# A nanobody against a bacterial DUF559 domain-containing protein

The starting design was a nanobody (VHH) of 116 residues, modelled against a bacterial DUF559 domain-containing protein. All structures and binding effects described here were calculated, and none was measured.

Target sequence: MTKNKIIPYKPYLKELARELRKNSTIAKVLLWEQIKARRLGFQFHRQVPMDNYIVDFYCHELMLAIEVDGSTHDDEEAVQLDLKRQQKLGNYGVKFLRFEDVDIKNNVENVVKYIEEYIREIE

Starting nanobody: QVQLVESGGGLVQPGGRLRLSCAASGFTGPILAMQWYRQSPGTERELVAAILLSKGITDYGDSVKGRFTISRDNAKTTVYLEMNSLKPEDTATYYCSARTSQYRYWGRGTQVTVSS

A model of the two together, with the target as the first chain:
């Protein structure tokens, strides 16, 4: 590991992340099974606190966050706040891939293929 | 249908007190944490206080620590924000938030104005 930049975070997020790992959704479990244990050649972690936020999956070496989204159209203000979250984390150098939970549940292999291709572009 | 309903906002003098409430209803799965955020025009929304519902662990924004207290009533899925020693810079829209395993939900907000 040649890069170990630390992004500070609010202390309660450590405990919330533990709760999220215990209460993981089906889509997050399916994706985690494909990327854990360096299966894509890089170390990912689950439910990683950063600043005021928790990202679903994160690789420190690539500074790559992978997010599993549920619904994207139910609350326009929530969508705008999420874009500002992504922009703020992007200012730290974090890159984002986002997938719908239904796409993961329907065909996780295609999601993994996309992630692998993206990693080749940025590594 | 998921709802977060804030109440208790208003106009108060500097040094005054307010108590905000947020009632959560319509959730089918567990709420893991609830929070208060605030936002002034032209600024980003910032964390004020948070509570983990299972263990009661709390956290606060630096500017409110020691003055504000978050608490809960698990029987009604309600959280409170006791605000003491209010200052003009506490003027903002205060938003309730709830985090489940899948999503973060937001209330519509309640206005707090601290002015003489």
């Amino acid at each position: 590991m040649t890069k170990n930049k630390i992004i500070p975070y609010k202390p309660y997020l450590k405990e919330l992340a533990r709760e999220l790992r215990k209460n993981s959704t089906i889509a997050k479990v399916l994706l985690w099974e494909q990327i854990k244990a360096r299966r894509l050649g890089f170390q990912f972690h689950r439910q990683v606190p950063m600043d005021n936020y928790i990202v679903d999956f994160y690789c420190h070496e690539l500074m790559l966050a992978i997010e599993v989204d549920g619904s994207t159209h139910d609350d326009e203000e929530a969508v705008q706040l999420d874009l500002k979250r992504q922009q703020k984390l992007g200012n730290y150098g974090v890159k984002f891939l986002r997938f719908e939970d239904v796409d993961i549940k329907n065909n996780v292999e295609n999601v993994v293929k996309y992630i692998e291709e993206y990693i080749r572009e940025i590594e | 249908q998921v709802q977060l309903v804030e109440s208790g906002g208003g106009l108060v003098q500097p040094g005054g007190r307010l108590r905000l409430s947020c009632a959560a209803s319509g959730f089918t799965g567990p709420i893991l944490a609830m929070q208060w955020y605030r936002q002034s025009p032209g600024t980003e929304r910032e964390l004020v206080a948070a509570i983990l519902l299972s263990k009661g662990i709390t956290d606060y924004g630096d500017s409110v620590k020691g003055r504000f207290t978050i608490s809960r009533d698990n029987a009604k899925t309600t959280v409170y924000l006791e605000m003491n020693s209010l200052k003009p810079e506490d003027t903002a829209t205060y938003y309730c938030s709830a985090r489940t395993s899948q999503y973060r939900y937001w209330g519509r907000g309640t206005q707090v104005t601290v002015s003489s």

Residues are numbered sequentially along each chain, without an antibody numbering scheme.

The nanobody lay along a target helix that presented Tyr12, Glu15, Leu16, Glu19 and Leu20. Its CDR2 covered the Tyr12 end, while CDR1 and CDR3 met around target Leu20 and the loop residue Asn23, with CDR3 extending to Thr25 and Lys28. The framework also took part: binder Arg45 and Asp62 formed salt bridges with target Glu77 and Lys10, respectively, and binder Trp106 rested on target Ala78 and Leu81.

## Trial 1: L32F

Leu32, in CDR1, lay against target Glu19, Leu20 and Asn23. Its replacement by phenylalanine was predicted to be advantageous, and the variant became the best design so far.

The ring kept the same partners and probably covered the end of the helix more fully. Elsewhere, binder Gln35 and Ser54 gained hydrogen bonds to target Tyr12 and Glu19, respectively, while binder Ser101 stopped packing on target Asn23.

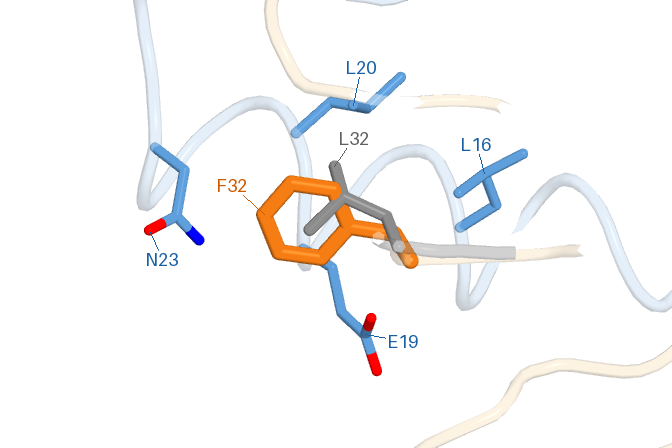
L32F is shown beside target Leu16, Glu19, Leu20 and Asn23, with the old side chain gray, the new one orange and target residues blue. Throughout, dashed lines are the polar contacts of just the one model drawn; some don't hold up in repeat predictions, and the text doesn't count them.

## Trial 2: L52P/T100V

Leu52 of CDR2 rested on target Glu15 and Leu16, and Thr100 of CDR3 only grazed target Leu20. The double variant was far inferior by the score and was set aside.

No reliable binding geometry emerged. Proline may have removed useful packing or distorted CDR2, but its effect could not be separated from the valine's.

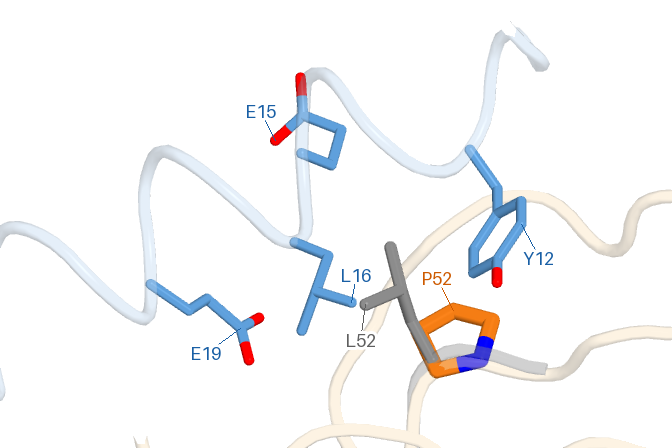
L52P is overlaid on the earlier design's pose, near target Tyr12, Glu15, Leu16 and Glu19.

## Trial 3: A33Y/A50I

Binder Ala33 (CDR1) touched target Leu16, and binder Ala50 (CDR2) touched target Tyr12. Enlarging both was predicted to be severely damaging.

The complex could not be modelled with confidence. An alanine that already reaches the target often has little space around it, so crowding at either site was plausible.

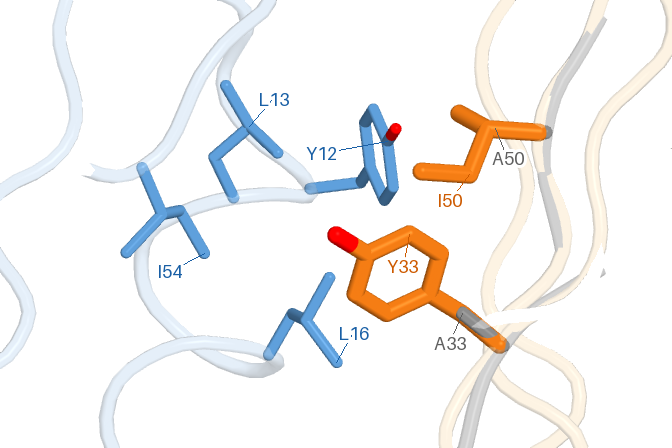
A33Y/A50I is overlaid on the earlier design's pose, with target Tyr12, Leu13, Leu16 and Ile54.

## Trial 4: T100W

This edit put tryptophan in place of CDR3 Thr100, which made only glancing contact with target Leu20. The modelled interface deteriorated sharply.

The nanobody no longer had a well-defined placement. So marginal a contact did not explain the result, although the bulky indole might have changed the shape of CDR3.

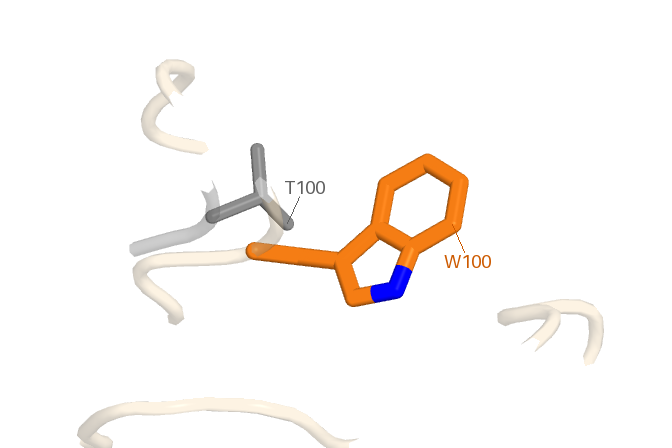
T100W is shown with no target residue close enough to be drawn.

## Trial 5: S54R/R104L

Ser54 in CDR2 was hydrogen-bonded to target Glu19, whereas Arg104 in CDR3 had no persistent partner on the target. The variant was predicted to bind more tightly, and both edits were carried forward.

Binder Arg54 formed a salt bridge with Glu19, and binder Tyr103 gained a hydrogen bond to the backbone of target Ser71. Leu104 made no lasting contact. Arginine suited its acidic neighbor, but the gain could not be assigned to either edit.

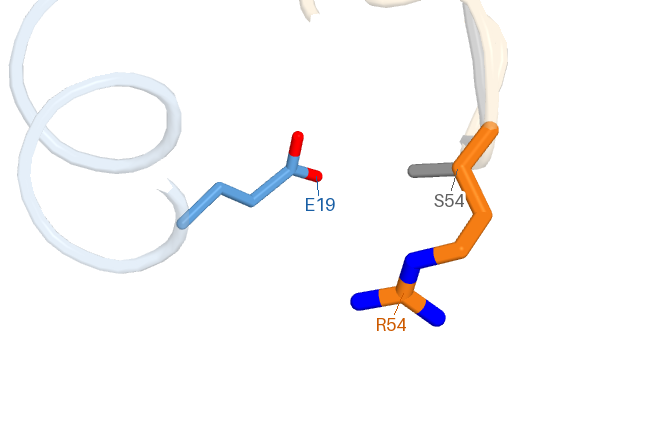
S54R is shown next to target Glu19.

## Trial 6: R99H/S101T

In CDR3, Arg99 lay on target Leu16 and Leu20, close to the like charge of target Lys28. Ser101 hydrogen-bonded to the backbone of target Asn23 and, through its own backbone, to Lys28. The edited design was inferior by the score and was not kept.

His99 retained the leucine contacts without the charge conflict. Thr101 kept the bond to Lys28 but merely packed on Asn23. Losing that hydrogen bond may have outweighed any electrostatic relief.

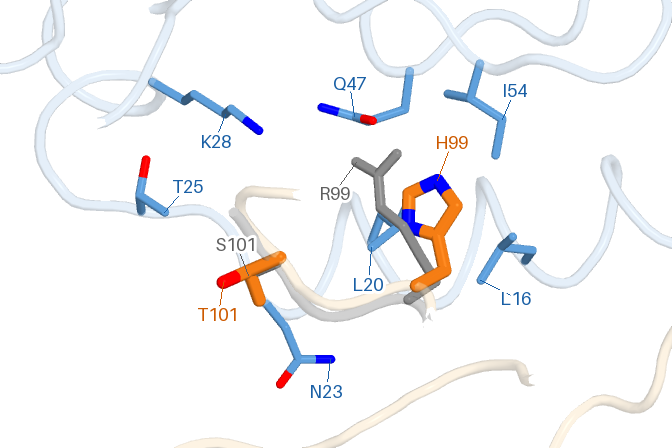
R99H/S101T is shown with target residues including Leu16, Leu20, Asn23 and Lys28.

## Trial 7: L52N

Binder Leu52, which covered target Glu15 and Leu16, was exchanged for a polar residue of similar size. The variant was predicted to bind much more weakly.

The asparagine gave up that packing and hydrogen-bonded to target Glu19. Binder Arg54 lost its salt bridge, binder Tyr103 lost its bond to target Ser71, and new packing elsewhere did not compensate. This single edit suggested that nonpolar cover of the helix was worth more here than a hydrogen bond.

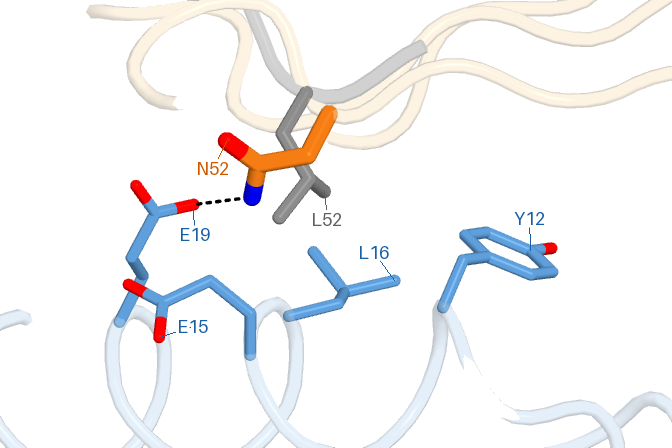
L52N is shown with target Tyr12, Glu15, Leu16 and Glu19.

## Trial 8: D59I/S101Y

Asp59 of CDR2 formed a salt bridge with target Lys10, packed on target Tyr12 and hydrogen-bonded to its backbone. Binder Ser101 was bonded to target Asn23 and Lys28. Together, the edits were predicted to be highly damaging.

No dependable model of the complex resulted. Tyrosine may have been too large for the serine's place beside the target loop, though the isoleucine could also have contributed.

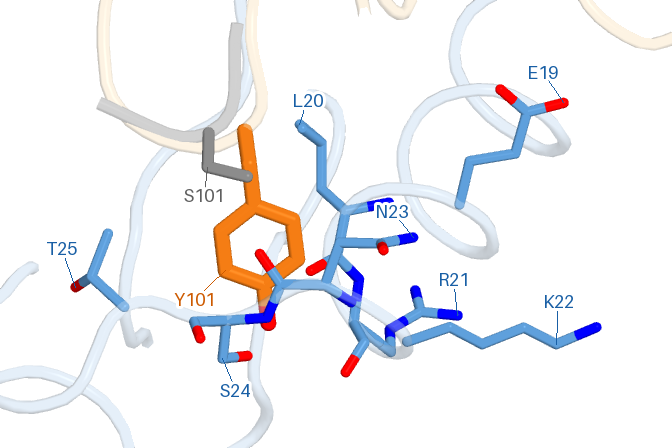
S101Y is overlaid on the earlier design's pose, beside target residues Glu19 through Thr25.

## Trial 9: A50L/R54P/K55G

All three edits fell in CDR2, where Ala50 touched target Tyr12, Arg54 paired with target Glu19, and Lys55 both packed and formed a salt bridge with target Glu15. The modelled interface deteriorated greatly.

The nanobody's position became uncertain. Possible causes included crowding at Tyr12, loss of positive charge opposite the glutamates, and a loop reshaped by proline and glycine.

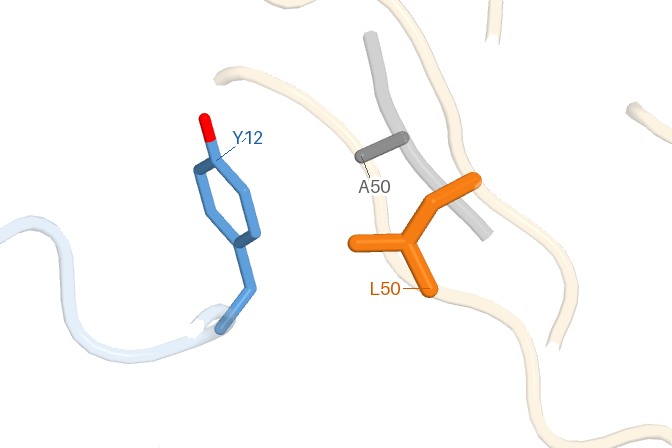
A50L is shown beside target Tyr12.

## Trial 10: I57R/R99W/Y103I

Ile57 of CDR2 rested on target Glu15, and binder Arg99 on target Leu16 and Leu20. Tyr103 of CDR3 lay against target Gly70 and His73 and bonded to the Ser71 backbone. This combination proved far inferior by the score.

Arg57 touched target Pro11 instead of pairing with Glu15, Trp99 added contact with target Ile54, and Ile103 found no steady partner. Binder Tyr60 and Ser101 lost hydrogen bonds to target Lys10 and Asn23, respectively. These scattered losses probably outweighed the extra packing.

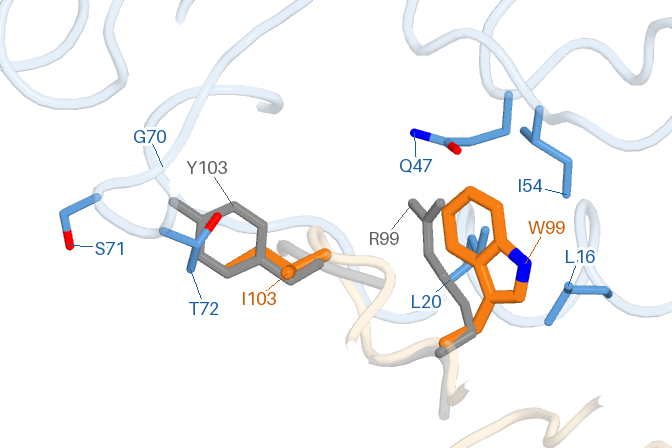
R99W/Y103I is shown with target residues including Leu16, Leu20, Ile54, Gly70 and Ser71.

## Trial 11: R54Q

Neutral glutamine replaced binder Arg54, the salt-bridge partner of target Glu19. The edit was predicted to be tolerated, with essentially no change, and the best design so far kept its arginine.

Gln54 had no sustained target contact, and binder Tyr103 lost its contacts with target Gly70 and Ser71. Neither these nor the salt bridge seemed to contribute much, which cautioned against crediting the earlier S54R/R104L gain to that charge pair.

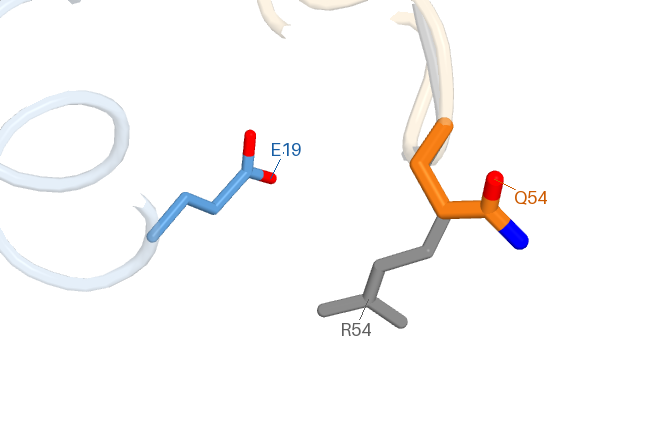
R54Q is shown next to target Glu19.

## Trial 12: F32N/D59N/Y103N

Asparagine replaced three binder residues: Phe32, which lay on target Leu20 and Asn23; Asp59, which engaged target Lys10 and Tyr12; and Tyr103, which reached target Gly70, Ser71 and His73. Much weaker binding was predicted.

Asn32 touched target Leu16 and Leu20 and hydrogen-bonded to Glu19. Asn59 kept only its packing on Tyr12, and Asn103 bonded to Ser71. Binder Gln35 and Tyr60 also lost hydrogen bonds. Small amides probably covered the surface less well than the two rings, although no edit was isolated.

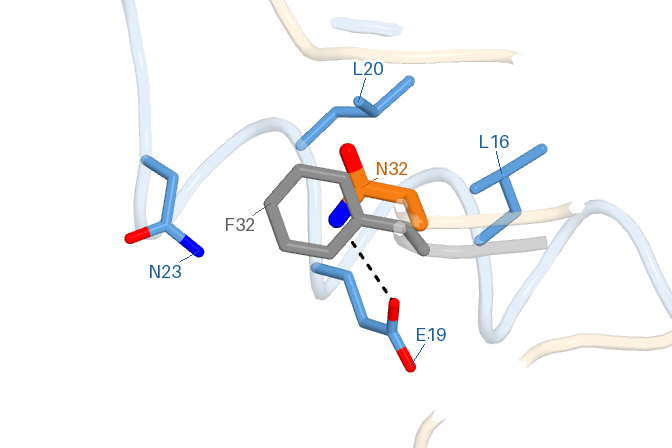
F32N is shown with target Leu16, Glu19, Leu20 and Asn23.

## Trial 13: L52H/K55R

Binder Leu52 packed on target Glu15 and Leu16, and nearby binder Lys55 formed a salt bridge with Glu15. With histidine and arginine in their places, the modelled interface deteriorated markedly.

His52 kept both partners and added target Glu19, Arg55 preserved the salt bridge, and binder Arg54 also paired with Glu15. The contacts therefore did not explain the decline. Burying a polar ring against Leu16 may have been costly, which would agree with L52N.

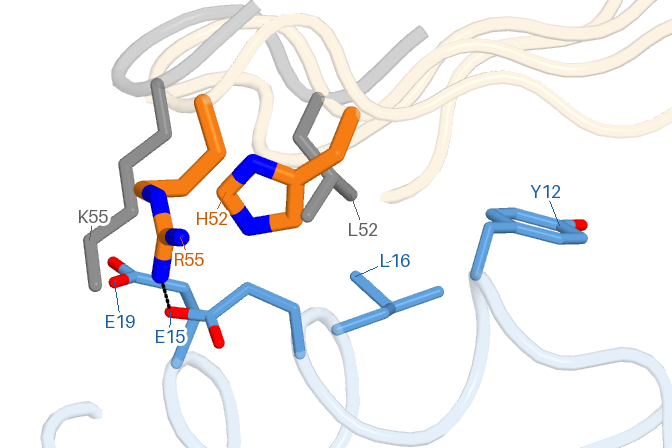
L52H/K55R is shown with target Tyr12, Glu15, Leu16 and Glu19.

## Trial 14: L52N/K55Y

Here asparagine replaced binder Leu52, over target Glu15 and Leu16, while tyrosine replaced Glu15's charged partner, binder Lys55. The pair was predicted to be strongly damaging.

The models gave no trustworthy arrangement. L52N alone had already caused a large decline, so little could be inferred about the tyrosine beyond its failure to rescue the design.

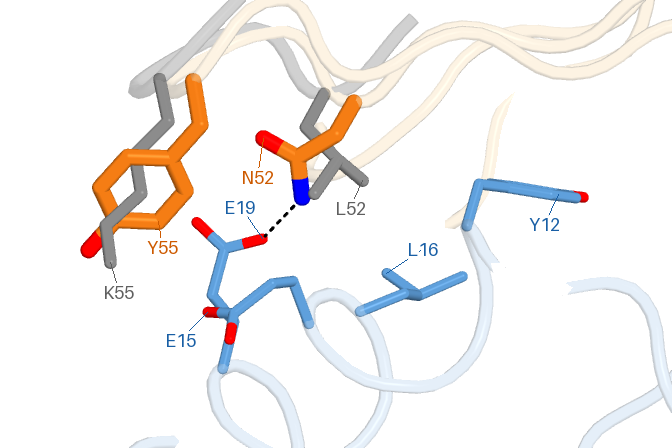
L52N/K55Y is shown near target Tyr12, Glu15, Leu16 and Glu19.

## Trial 15: R99L/Y103F

Both edits made CDR3 less polar, at Arg99 over target Leu16 and Leu20 and at Tyr103 beside target Gly70, Ser71 and His73. By the score, the variant was greatly inferior.

It could not be placed reliably on the target. Leucine looked a natural match for two target leucines, and phenylalanine removed only a hydroxyl, so the earlier contacts offered no clear explanation.

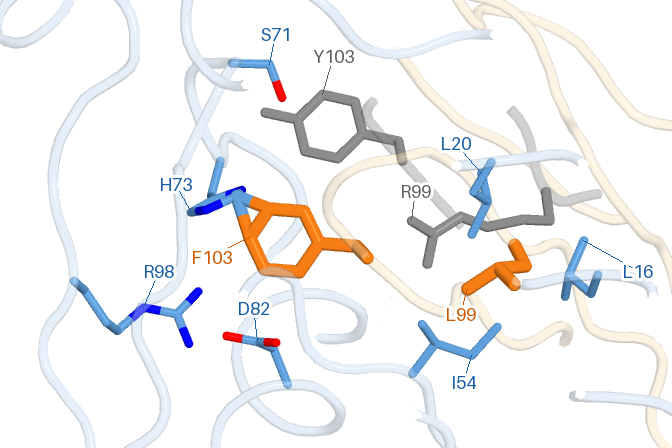
R99L/Y103F is shown with target residues including Leu16, Leu20, Ser71 and His73.

## Trial 16: Q35R/A50Q/R99Y

Gln35 of CDR1 hydrogen-bonded to target Tyr12, which binder Ala50 also touched, and binder Arg99 lay on target Leu16 and Leu20. The triple variant was predicted to bind far more weakly.

Its binding geometry was unresolved. Lengthening two side chains around Tyr12 may have left the target's ring too little room, though an effect of Tyr99 could not be excluded.

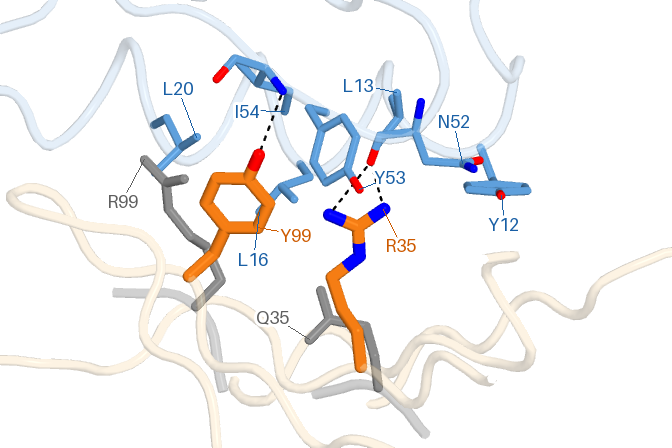
R99Y and Q35R are shown with target residues including Tyr12, Leu16, Leu20 and Ile54.

## Trial 17: Q35I/A50F/Y103F

Nonpolar residues replaced binder Gln35 and Ala50, both in contact with target Tyr12, and binder Tyr103, which bonded to the backbone of target Ser71. The modelled interface deteriorated severely.

No convincing complex was obtained. Isoleucine could not reproduce the glutamine's hydrogen bond, and phenylalanine was much bulkier than alanine. Every enlargement of Ala50 had accompanied such an outcome, suggesting a tight space, but always alongside other edits.

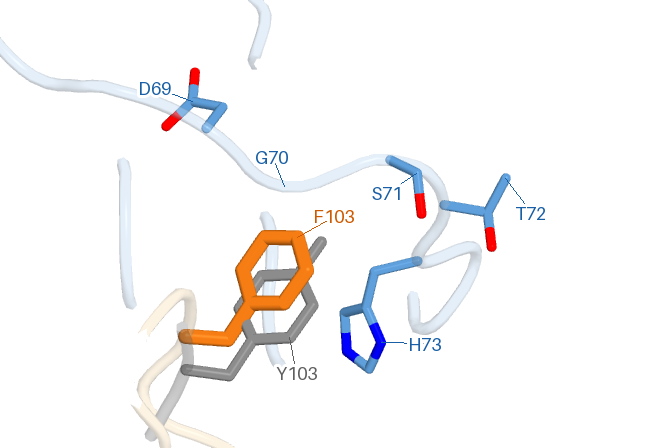
Y103F is shown beside target residues Asp69 through His73.

## Trial 18: D59R/S101A

These edits reversed the charge of binder Asp59, which engaged target Lys10 and Tyr12, and removed the hydroxyl of binder Ser101, which bonded to the backbone of target Asn23. They were predicted to be very damaging.

Arg59 retained only packing on Tyr12, and Ala101 only the backbone bond to target Lys28. Amid other shifts, binder Ala33 lost target Leu16 and binder Gln35 lost its bond to Tyr12. Positive charge near Lys10 and the missing serine hydroxyl were both plausible causes.

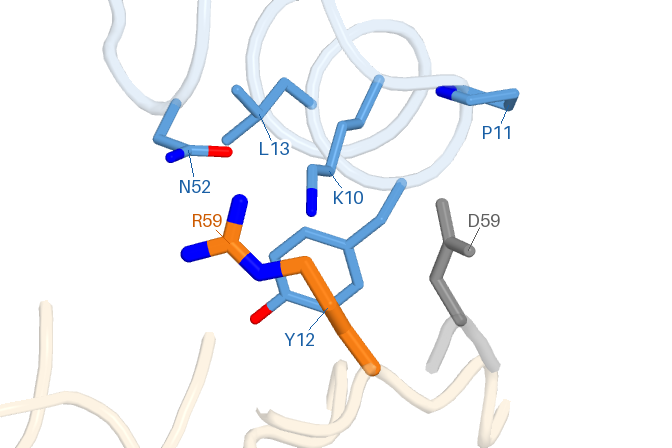
D59R is shown with target Lys10, Pro11, Tyr12, Leu13 and Asn52.

## Trial 19: D59W/R99H/Y103K

Binder Asp59 made polar contacts with target Lys10 and Tyr12, and binder Arg99 lay on target Leu16 and Leu20 near Lys28. Binder Tyr103 touched target Gly70, Ser71 and His73. The variant was superior by the score and became the best design so far.

Trp59 packed on Lys10 and Tyr12, His99 kept the leucine contacts without the like-charge conflict, and Lys103 formed a salt bridge with target Asp74. Binder Leu52 gained contact with Tyr12 and binder Gln102 a backbone bond to Lys28, while binder Tyr60 lost its bond to Lys10.

Broad aromatic packing may have replaced the aspartate's polar contacts in a way that Ile, Asn and Arg could not, but no edit could be credited alone. The presence of R99H here also pointed to S101T as the likelier liability in trial 6.

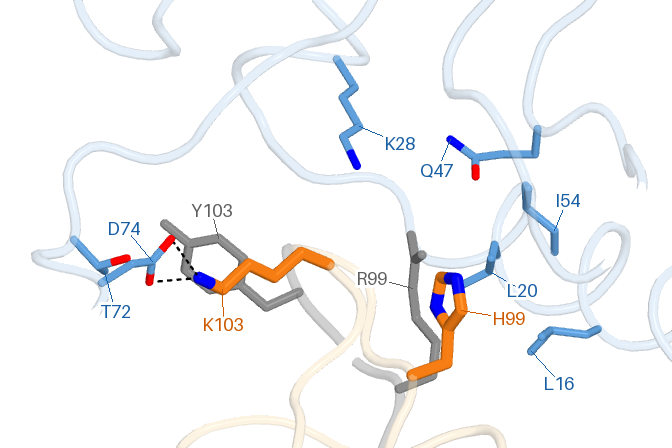
R99H/Y103K is shown with target residues including Leu16, Leu20, Lys28 and Asp74.

## The final design

The best design overall carried L32F/S54R/D59W/R99H/Y103K/R104L. It was far superior to the start by the score, and its interface was predicted with confidence. In this model, binder Leu104 packed on target Tyr53, whereas binder Arg54 was no longer among the contacts.

Final nanobody: QVQLVESGGGLVQPGGRLRLSCAASGFTGPIFAMQWYRQSPGTERELVAAILLRKGITWYGDSVKGRFTISRDNAKTTVYLEMNSLKPEDTATYYCSAHTSQKLYWGRGTQVTVSS

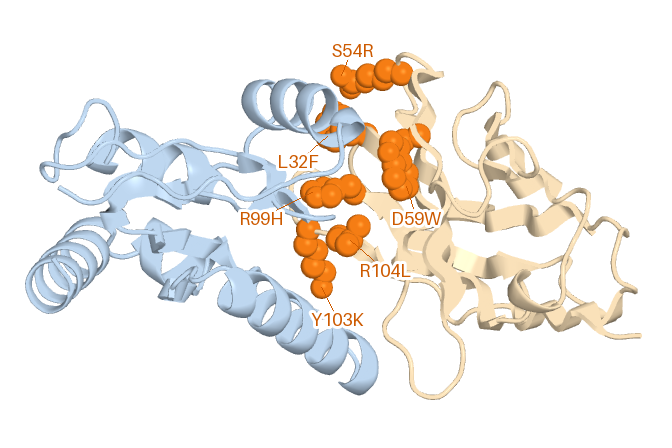
The final complex is shown with the target pale blue, the binder pale orange and the side chains that differ from the start as orange spheres.

## What the target wants from a binder

The predictions favored close, largely nonpolar cover of the target helix from Tyr12 to Leu20. The clearest evidence came from single edits: phenylalanine outdid leucine at binder position 32, and leucine far outdid asparagine at 52. Combined edits suggested keeping alanine at binder positions 33 and 50 and glutamine at 35 to hydrogen-bond with target Tyr12. They also supported tryptophan at 59, against target Lys10 and Tyr12, and histidine at 99, over the target's leucines.

Around this core, the favored design used binder Ser101 to bond with target Asn23 and Lys28. It paired binder Lys55, Lys103 and Arg45 with target Glu15, Asp74 and Glu77, respectively, although none of these pairs was tested alone. Positive charge at binder position 54 appeared dispensable.

The predictions disfavored polar residues at binder position 52 and tryptophan at 100. Less directly, they argued against bulk at 33 and 50, replacement of Ser101, proline in CDR2 and positive charge facing target Lys10.